# Minibinder variants against a lysine-specific metallo-endopeptidase domain

The target was a lysine-specific metallo-endopeptidase domain-containing protein from Enterobacterales.

Target sequence: MAKTKWPKLPRFFVPLFHCANVYLCRSKEEWQQAEKALGVSLADVSMFNGACRHFFDDVTGENVYLIGVFDNSVSTLVHECAHATFYCCNDVGVTIDTGTANETYCYLLDRMFSAFLPYIKQD

Starting binder sequence: MSKSLLQLLEAIIRFMRKIMARVAARAKASGGQITDEDAKFSREELEELAKELIKNLSPEARERIIQAGMKFLEAMQEYDAAQAANQ

The predicted pose of the binder on its target:
């Protein structure tokens, strides 16, 4: 069966837990191509500035987090990275409600945001 | 990475850490679980929390940092709401 080609996207492999890859789509076209390549239902992102979807591959046992920043905005990147980090902590059983879990959350968010920020256009 | 981008990155990360620390402190004072109330901040509260981070920055840089904090809190609130709806 012919497959939709995976787009060339910035990638962040989640440290510590090694449980997921996070991919940044900077256009709605990249987002739709990634969804098609994953073989999942296509989300309607036509009206959104950003998006975050969480996928689980039952065969590999791995998570894929797809984040989209469609308005070239740092604030949108923060928002979507926050969502992806919440999904990651939930998937590995880290409770965000404790002080220790808050440090884990902040570390992952720091690393993810820092990895993707250079791909967001700045003046 | 330019110096201005690096400065923006560092300020945003420090601000998100301060927000999370304040949320955790509120949760600890009220029983140890983060609630929607623990994550509620007015713009004025965010500006006060950020004041040392932003005091020597341009008005534009200050606004970008405050907006990043607001969007971070928005994501936290949306996540909490989604979890509650699934209960």
């Amino acid at each position: 069966m012919a497959k939709t080609k995976w787009p060339k996207l910035p990638r962040f492999f989640v440290p510590l837990f090694h449980c997921a890859n996070v991919y940044l789509c900077r256009s709605k076209e990249e987002w739709q191509q990634a969804e098609k390549a994953l073989g999942v239902s296509l989300a309607d992102v036509s009206m959104f500035n950003g998006a975050c979807r969480h996928f689980f591959d039952d065969v590999t046992g791995e998570n894929v987090y797809l984040i989209g920043v469609f308005d070239n905005s740092v604030s949108t990147l923060v928002h979507e990275c926050a969502h992806a980090t919440f999904y990651c902590c939930n998937d590995v059983g880290v409770t965000i409600d404790t002080g220790t879990a808050n440090e884990t959350y902040c570390y992952l968010l720091d690393r993810m945001f820092s990895a993707f920020l250079p791909y967001i256009k700045q003046d | 990475m330019s110096k201005s981008l690096l400065q923006l990155l560092e300020a945003i990360i420090r601000f998100m850490r301060k927000i999370m620390a304040r949320v955790a402190a509120r949760a600890k004072a009220s029983g140890g679980q983060i609630t929607d109330e623990d994550a509620k901040f007015s713009r004025e509260e965010l500006e006060e929390l950020a004041k040392e981070l932003i005091k020597n920055l341009s008005p534009e840089a200050r606004e970008r940092i405050i907006q990043a904090g607001m969007k971070f809190l928005e994501a936290m609130q949306e996540y909490d709401a989604a979890q509650a709806a699934n209960q």

All structures and binding effects described here were predicted by computation, not measured in a laboratory.

## The target's histidines and the face of binder helix 1

Trial 1 made E78→N in binder helix 3, where the glutamate had hydrogen-bonded to target H79 and H83. Predicted binding was far weaker than for the starting design, which remained the running best. The variant could not be placed reliably on the target. Asparagine, shorter and uncharged, probably could not bridge the two histidines.

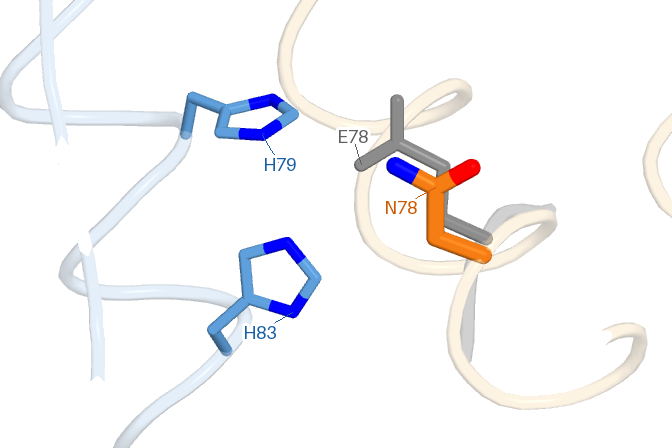
E78→N beside target H79 and H83, with the old side chain in gray, the new one in orange and target residues in blue. Dashes in these pictures mark polar contacts in a single prediction; the description keeps to bonds found in a majority of the models.

Trial 2, I12→A, shortened a helix 1 side chain that had rested against target F113. The mutation was predicted to diminish binding sharply and was dropped. No dependable complex emerged, but a lone methyl group would plausibly leave a gap beside the aromatic ring.

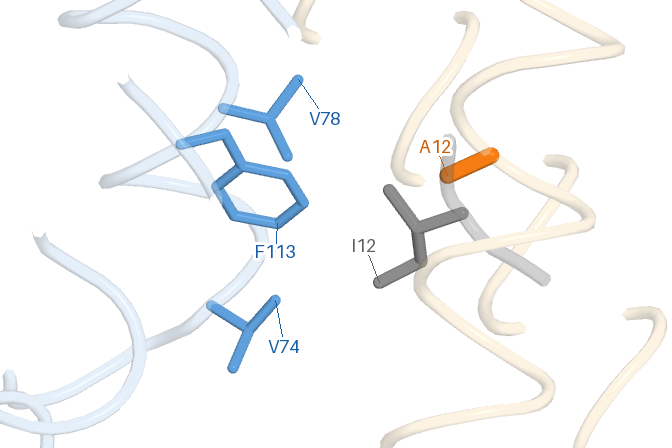
I12→A with target V74, V78 and F113.

In trial 3, M20→Q replaced a helix 1 methionine lying against target N102, Y105 and C106. The modelled interaction got much weaker, and methionine stayed. The binder's placement became uncertain. Glutamine is similar in length, so the likely problem was a polar amide in a site suited to a nonpolar chain.

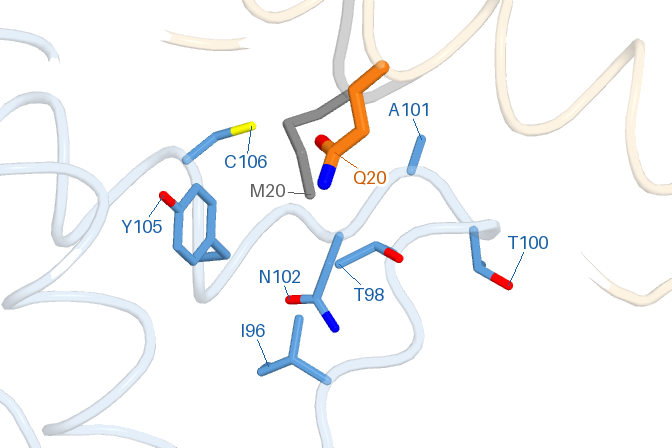
M20→Q among target residues including N102, Y105 and C106.

## The target's C-terminal end

Trial 4 reversed a charge in helix 3 with R64→E. The arginine had hydrogen-bonded to target Q122. This mutation was predicted to boost binding greatly, and the variant became the running best. E64 touched target V74 and formed a salt bridge with target K121. Binder L5 and L8 also met K121 and binder A68 reached target V78, while L5 left Q122 and binder R17 lost its salt bridge to target D110. Removing a positive charge near the lysine probably let this end of the binder settle, and may have mattered more than the new salt bridge.

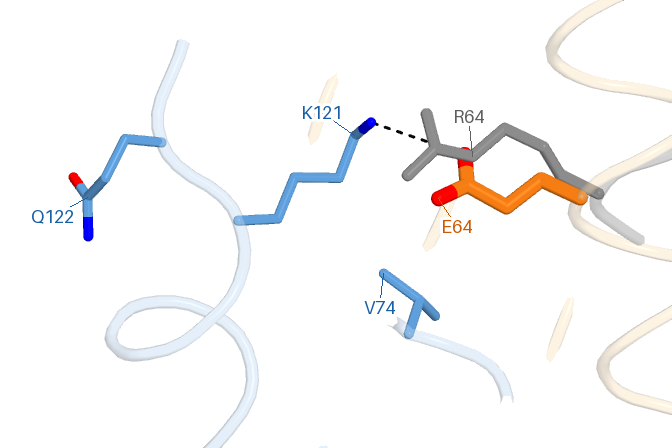
R64→E near target V74, K121 and Q122.

Trial 5, L9→V, trimmed a helix 1 leucine that had spanned target F113, S114 and L117. Predicted binding was essentially unchanged, and leucine was retained. Valine kept only the F113 contact, binder I13 shifted from target F113 to L109, and binder M20 left target C106. A smaller hydrophobic residue apparently sufficed here.

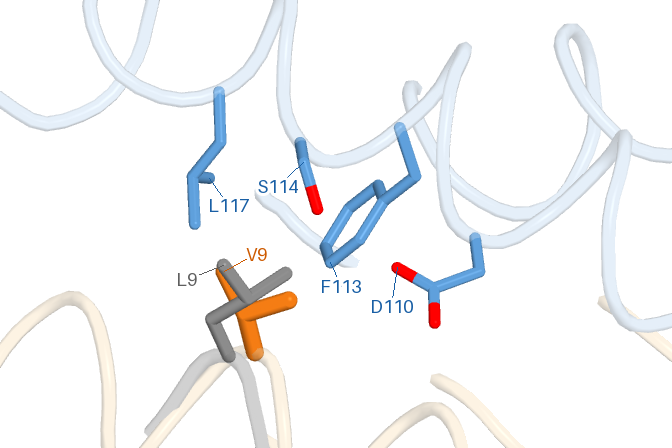
L9→V facing target D110, F113, S114 and L117.

Trial 6 combined S2→H + S4→R at the binder's N-terminus, where both serines had hydrogen-bonded to target D123. The modelled interface deteriorated, and the pair was discarded. Neither new residue held a consistent contact, and binder L8 lost target K121. Small hydroxyl groups may have fitted the aspartate better than bulky side chains, although neither mutation was tested alone.

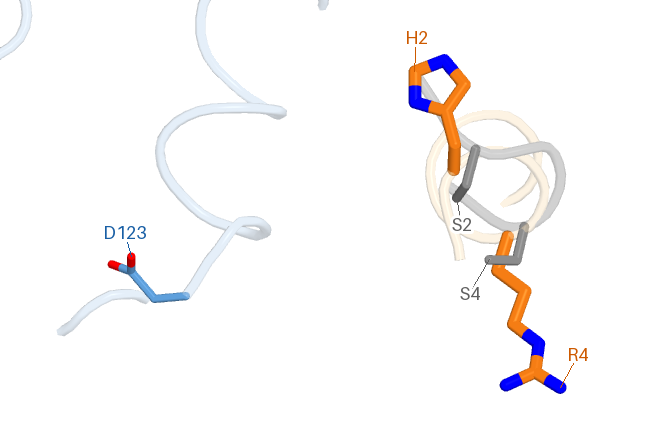
S2→H + S4→R near target D123.

## The target helix around C106

Trial 7 put two aromatics into helix 1 with I13→Y + M20→W. The isoleucine had touched target D110 and F113, and the methionine target N102 and C106. Together they were predicted to weaken binding severely, and neither was kept. Y13 met target C106 and D110, W20 lay against target I96, N102, Y105 and C106, and binder L9 lost target L117. Despite the tryptophan's broad contact, one or both rings may have wedged the helix out of position.

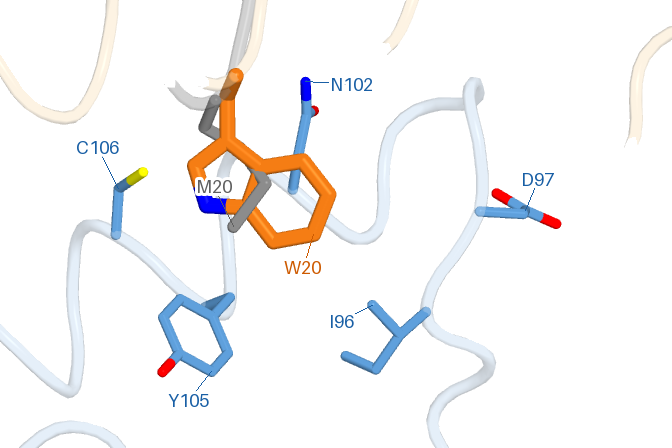
M20→W with target I96, D97, N102, Y105 and C106.

Trial 8 was R17→G + F72→Y. Binder R17 had formed a salt bridge with target E103 and touched C106, while binder F72 had sat among target A82, Y105 and L109. Predicted binding was far weaker, so the running best stood. There was no trustworthy complex to inspect. Glycine removes the charge and can loosen a helix, while tyrosine adds a hydroxyl to a largely nonpolar site, so either could have been responsible.

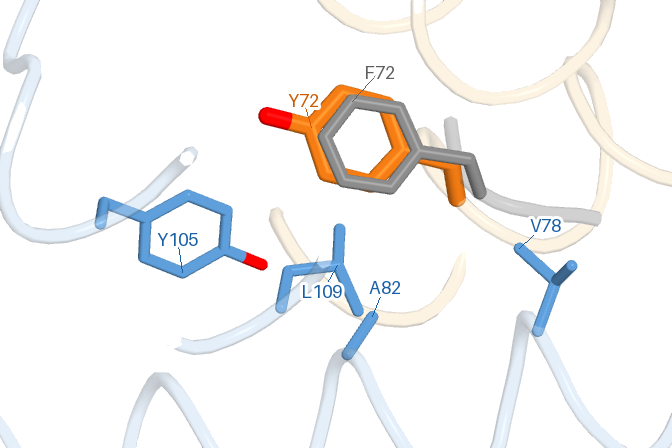
F72→Y among target V78, A82, Y105 and L109.

## Binder position 64 and the target loop around T98

In trial 9, E64→G removed the side chain that had touched target V74 and paired with K121. The modelled interaction got much weaker, and glutamate stayed. The binder no longer adopted a well-defined position on the target. Lost contact and a more flexible helix 3 were both plausible causes.

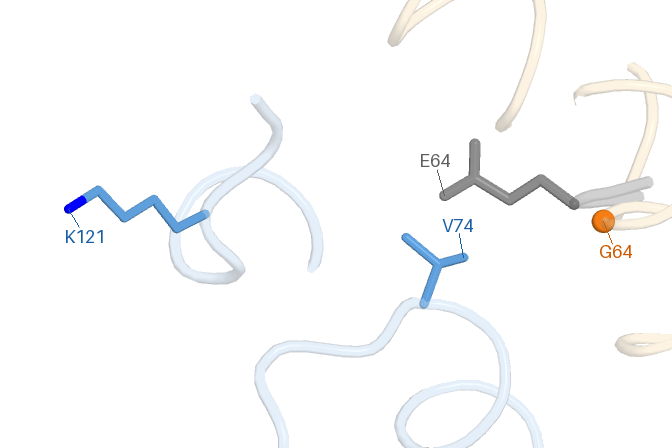
E64→G beside target V74 and K121.

Trial 10, E64→F + E74→Y, replaced the same glutamate and another that had leaned on target H79. The modelled interface deteriorated badly, and both mutations were set aside. The bound arrangement was too uncertain to read. A rigid ring may have been too bulky at either site, but the effects could not be separated.

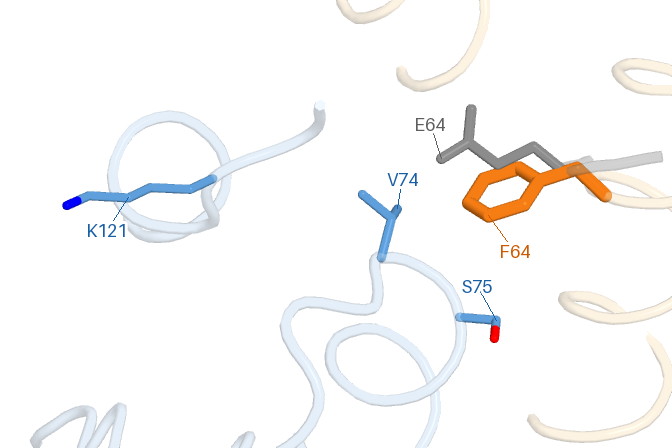
E64→F with target V74, S75 and K121.

Trial 11 paired A24→M + I65→V. The helix 1 alanine had only grazed target D97, T98 and N102, and the helix 3 isoleucine had no lasting target contact. Predicted binding was stronger, and both mutations entered the running best. M24 made firm contact with those same loop residues, V65 stayed clear of the target, and binder I13 lost target F113. Longer reach at position 24 seemed the likelier explanation, though an indirect effect of valine was not excluded.

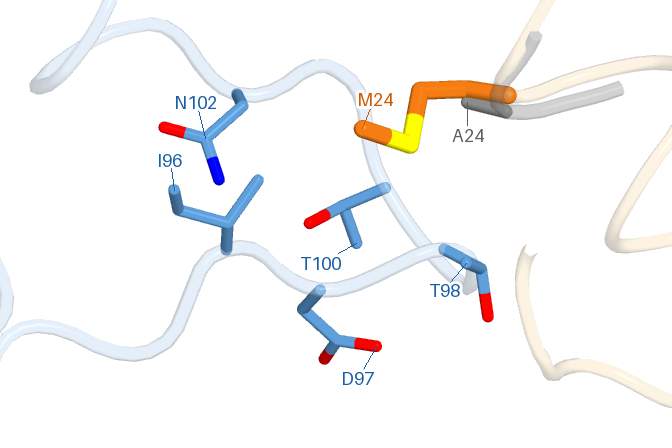
A24→M beside target I96, D97, T98, T100 and N102.

Trial 12 made E64→R + K71→R in helix 3. The glutamate had formed a salt bridge with target K121, and the lysine had lain along target S75 and H79. The pair was predicted to diminish binding and was not carried forward. R71 kept the lysine's contacts and added a hydrogen bond to H79, whereas R64 merely brushed target V74. Binder L8 lost K121, and binder I13 regained target F113. Repulsion between R64 and K121 was the probable cause, consistent with trial 4, but the effect of R71 alone remained unknown.

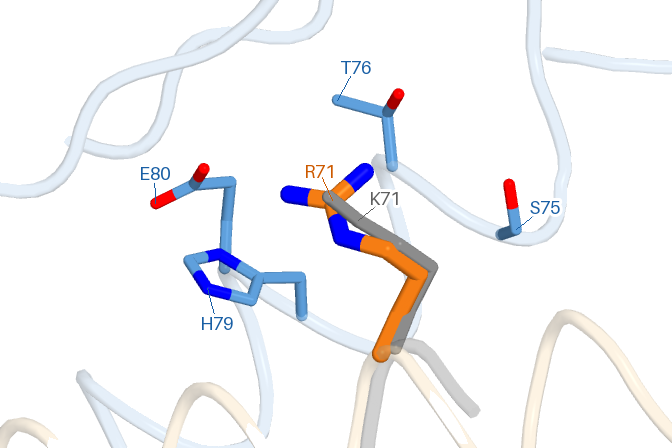
K71→R near target S75, T76, H79 and E80.

## The edges of the interface

Trial 13, D80→F, changed a helix 3 aspartate that had made no regular contact with the target. The modelled interface improved, making this variant the running best. F80 rested against target I96, binder Y79 gained a hydrogen bond to target N90, and binder S2 gained a backbone hydrogen bond to target D123. The ring probably extended the hydrophobic interface over the isoleucine, which a carboxylate could not do.

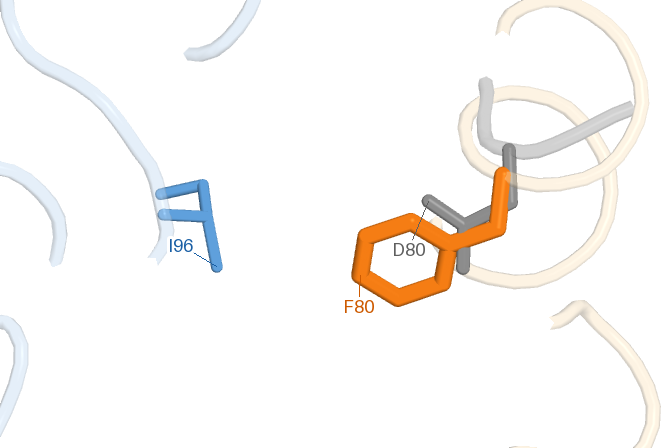
D80→F next to target I96.

In trial 14, L5→G removed a helix 1 side chain that had touched target L117, K121 and D123. Predicted binding held about level, and leucine stayed. Glycine only skimmed D123, while binder S2 and E64 lost close packing with target D123 and K121, respectively. The contacts did not explain why these losses cost so little.

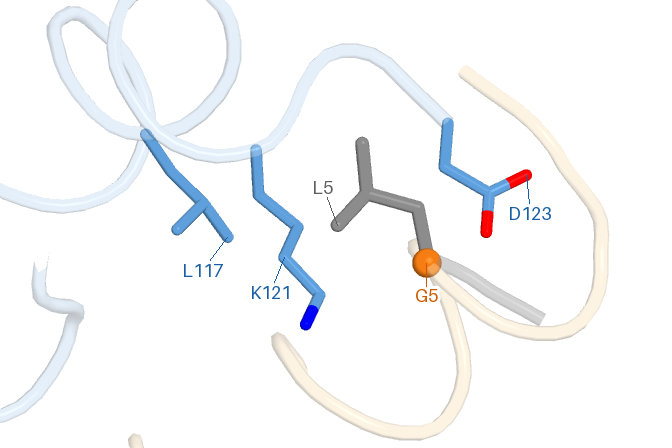
L5→G with target L117, K121 and D123.

Trial 15 tested M24→Q, the methionine by then lying against target I96 and T98. The modelled interaction was about as strong as before, so methionine was kept. Q24 hydrogen-bonded to the backbone of target D97 and T100 and touched N102. Binder M20 and K28 reached target I96 and T98, respectively, and target H79 exchanged its hydrogen bond with binder E78 for a backbone one with binder K71. Polar bonds to the loop apparently made up for the lost nonpolar contact.

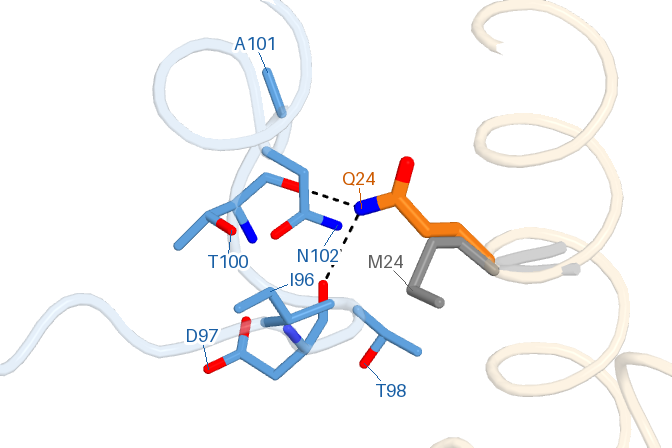
M24→Q among target residues including D97, T98, T100 and N102.

Trial 16, E64→L, replaced the glutamate that had both lain against target K121 and formed a salt bridge with it. Predicted binding hardly moved, and the running best was unchanged. Leucine still touched the lysine but could not pair with its charge. This suggested that a medium-sized side chain without positive charge was enough.

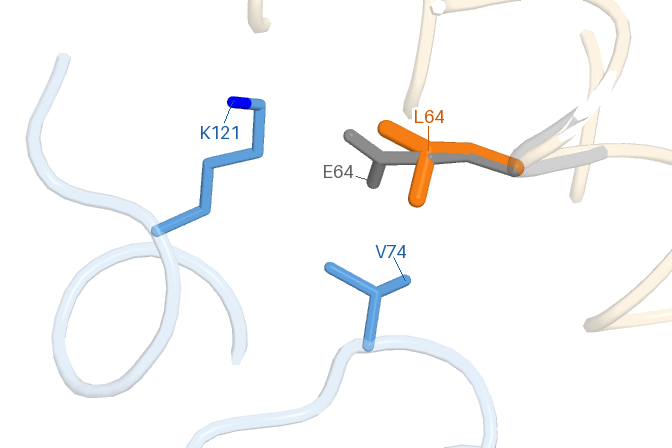
E64→L beside target V74 and K121.

Trial 17 made Y79→H in helix 3, where the tyrosine had touched target F86 and hydrogen-bonded to N90. The mutation was predicted to leave binding much the same, and tyrosine remained. The histidine kept the F86 contact without the hydrogen bond, and binder K28 reached target T98. A ring against F86 seemed to matter more than the bond to N90.

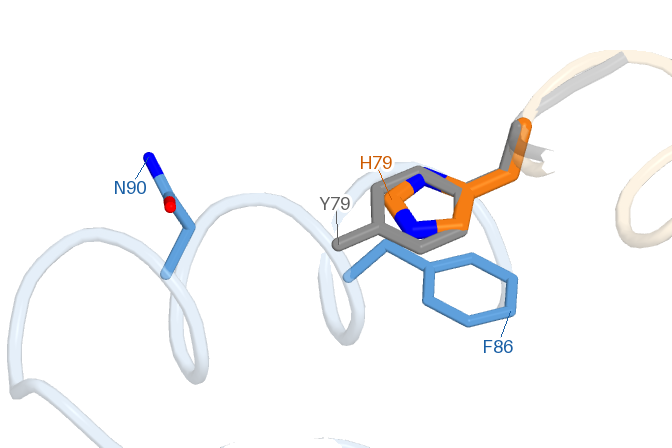
Y79→H with target F86 and N90.

## The whole interface

The best design overall came from trial 13 and carried A24→M + R64→E + I65→V + D80→F. Its complex was modelled with confidence, and its predicted binding was far stronger than that of the starting design.

Final binder sequence: MSKSLLQLLEAIIRFMRKIMARVMARAKASGGQITDEDAKFSREELEELAKELIKNLSPEAREEVIQAGMKFLEAMQEYFAAQAANQ

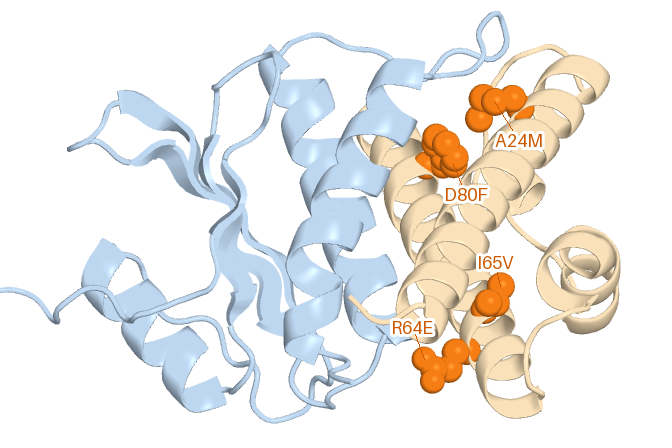
The final complex, with the target in pale blue, the binder in pale orange and side chains that differ from the start as orange spheres.

The predictions favored a hydrophobic face on binder helix 1, with I12 against target F113 and M20 against target Y105 and C106. On helix 3, they favored E78 bridging target H79 and H83, a medium-sized acidic or neutral residue at position 64 beside target K121, and phenylalanine at position 80 over target I96. Methionine and glutamine served about equally at position 24, both reaching the loop around target T98. Support for keeping binder S2, S4, I13, R17, F72 and E74 came only from paired mutations, while positions 5, 9 and 79 tolerated the smaller residues tried.

The predictions argued against shortening binder I12 or E78, making position 20 polar, or placing arginine or glycine at position 64. They also disfavored aromatic pairs at positions 13 and 20 or at 64 and 74. Added bulk fared best where the original side chain had made little or no contact with the target.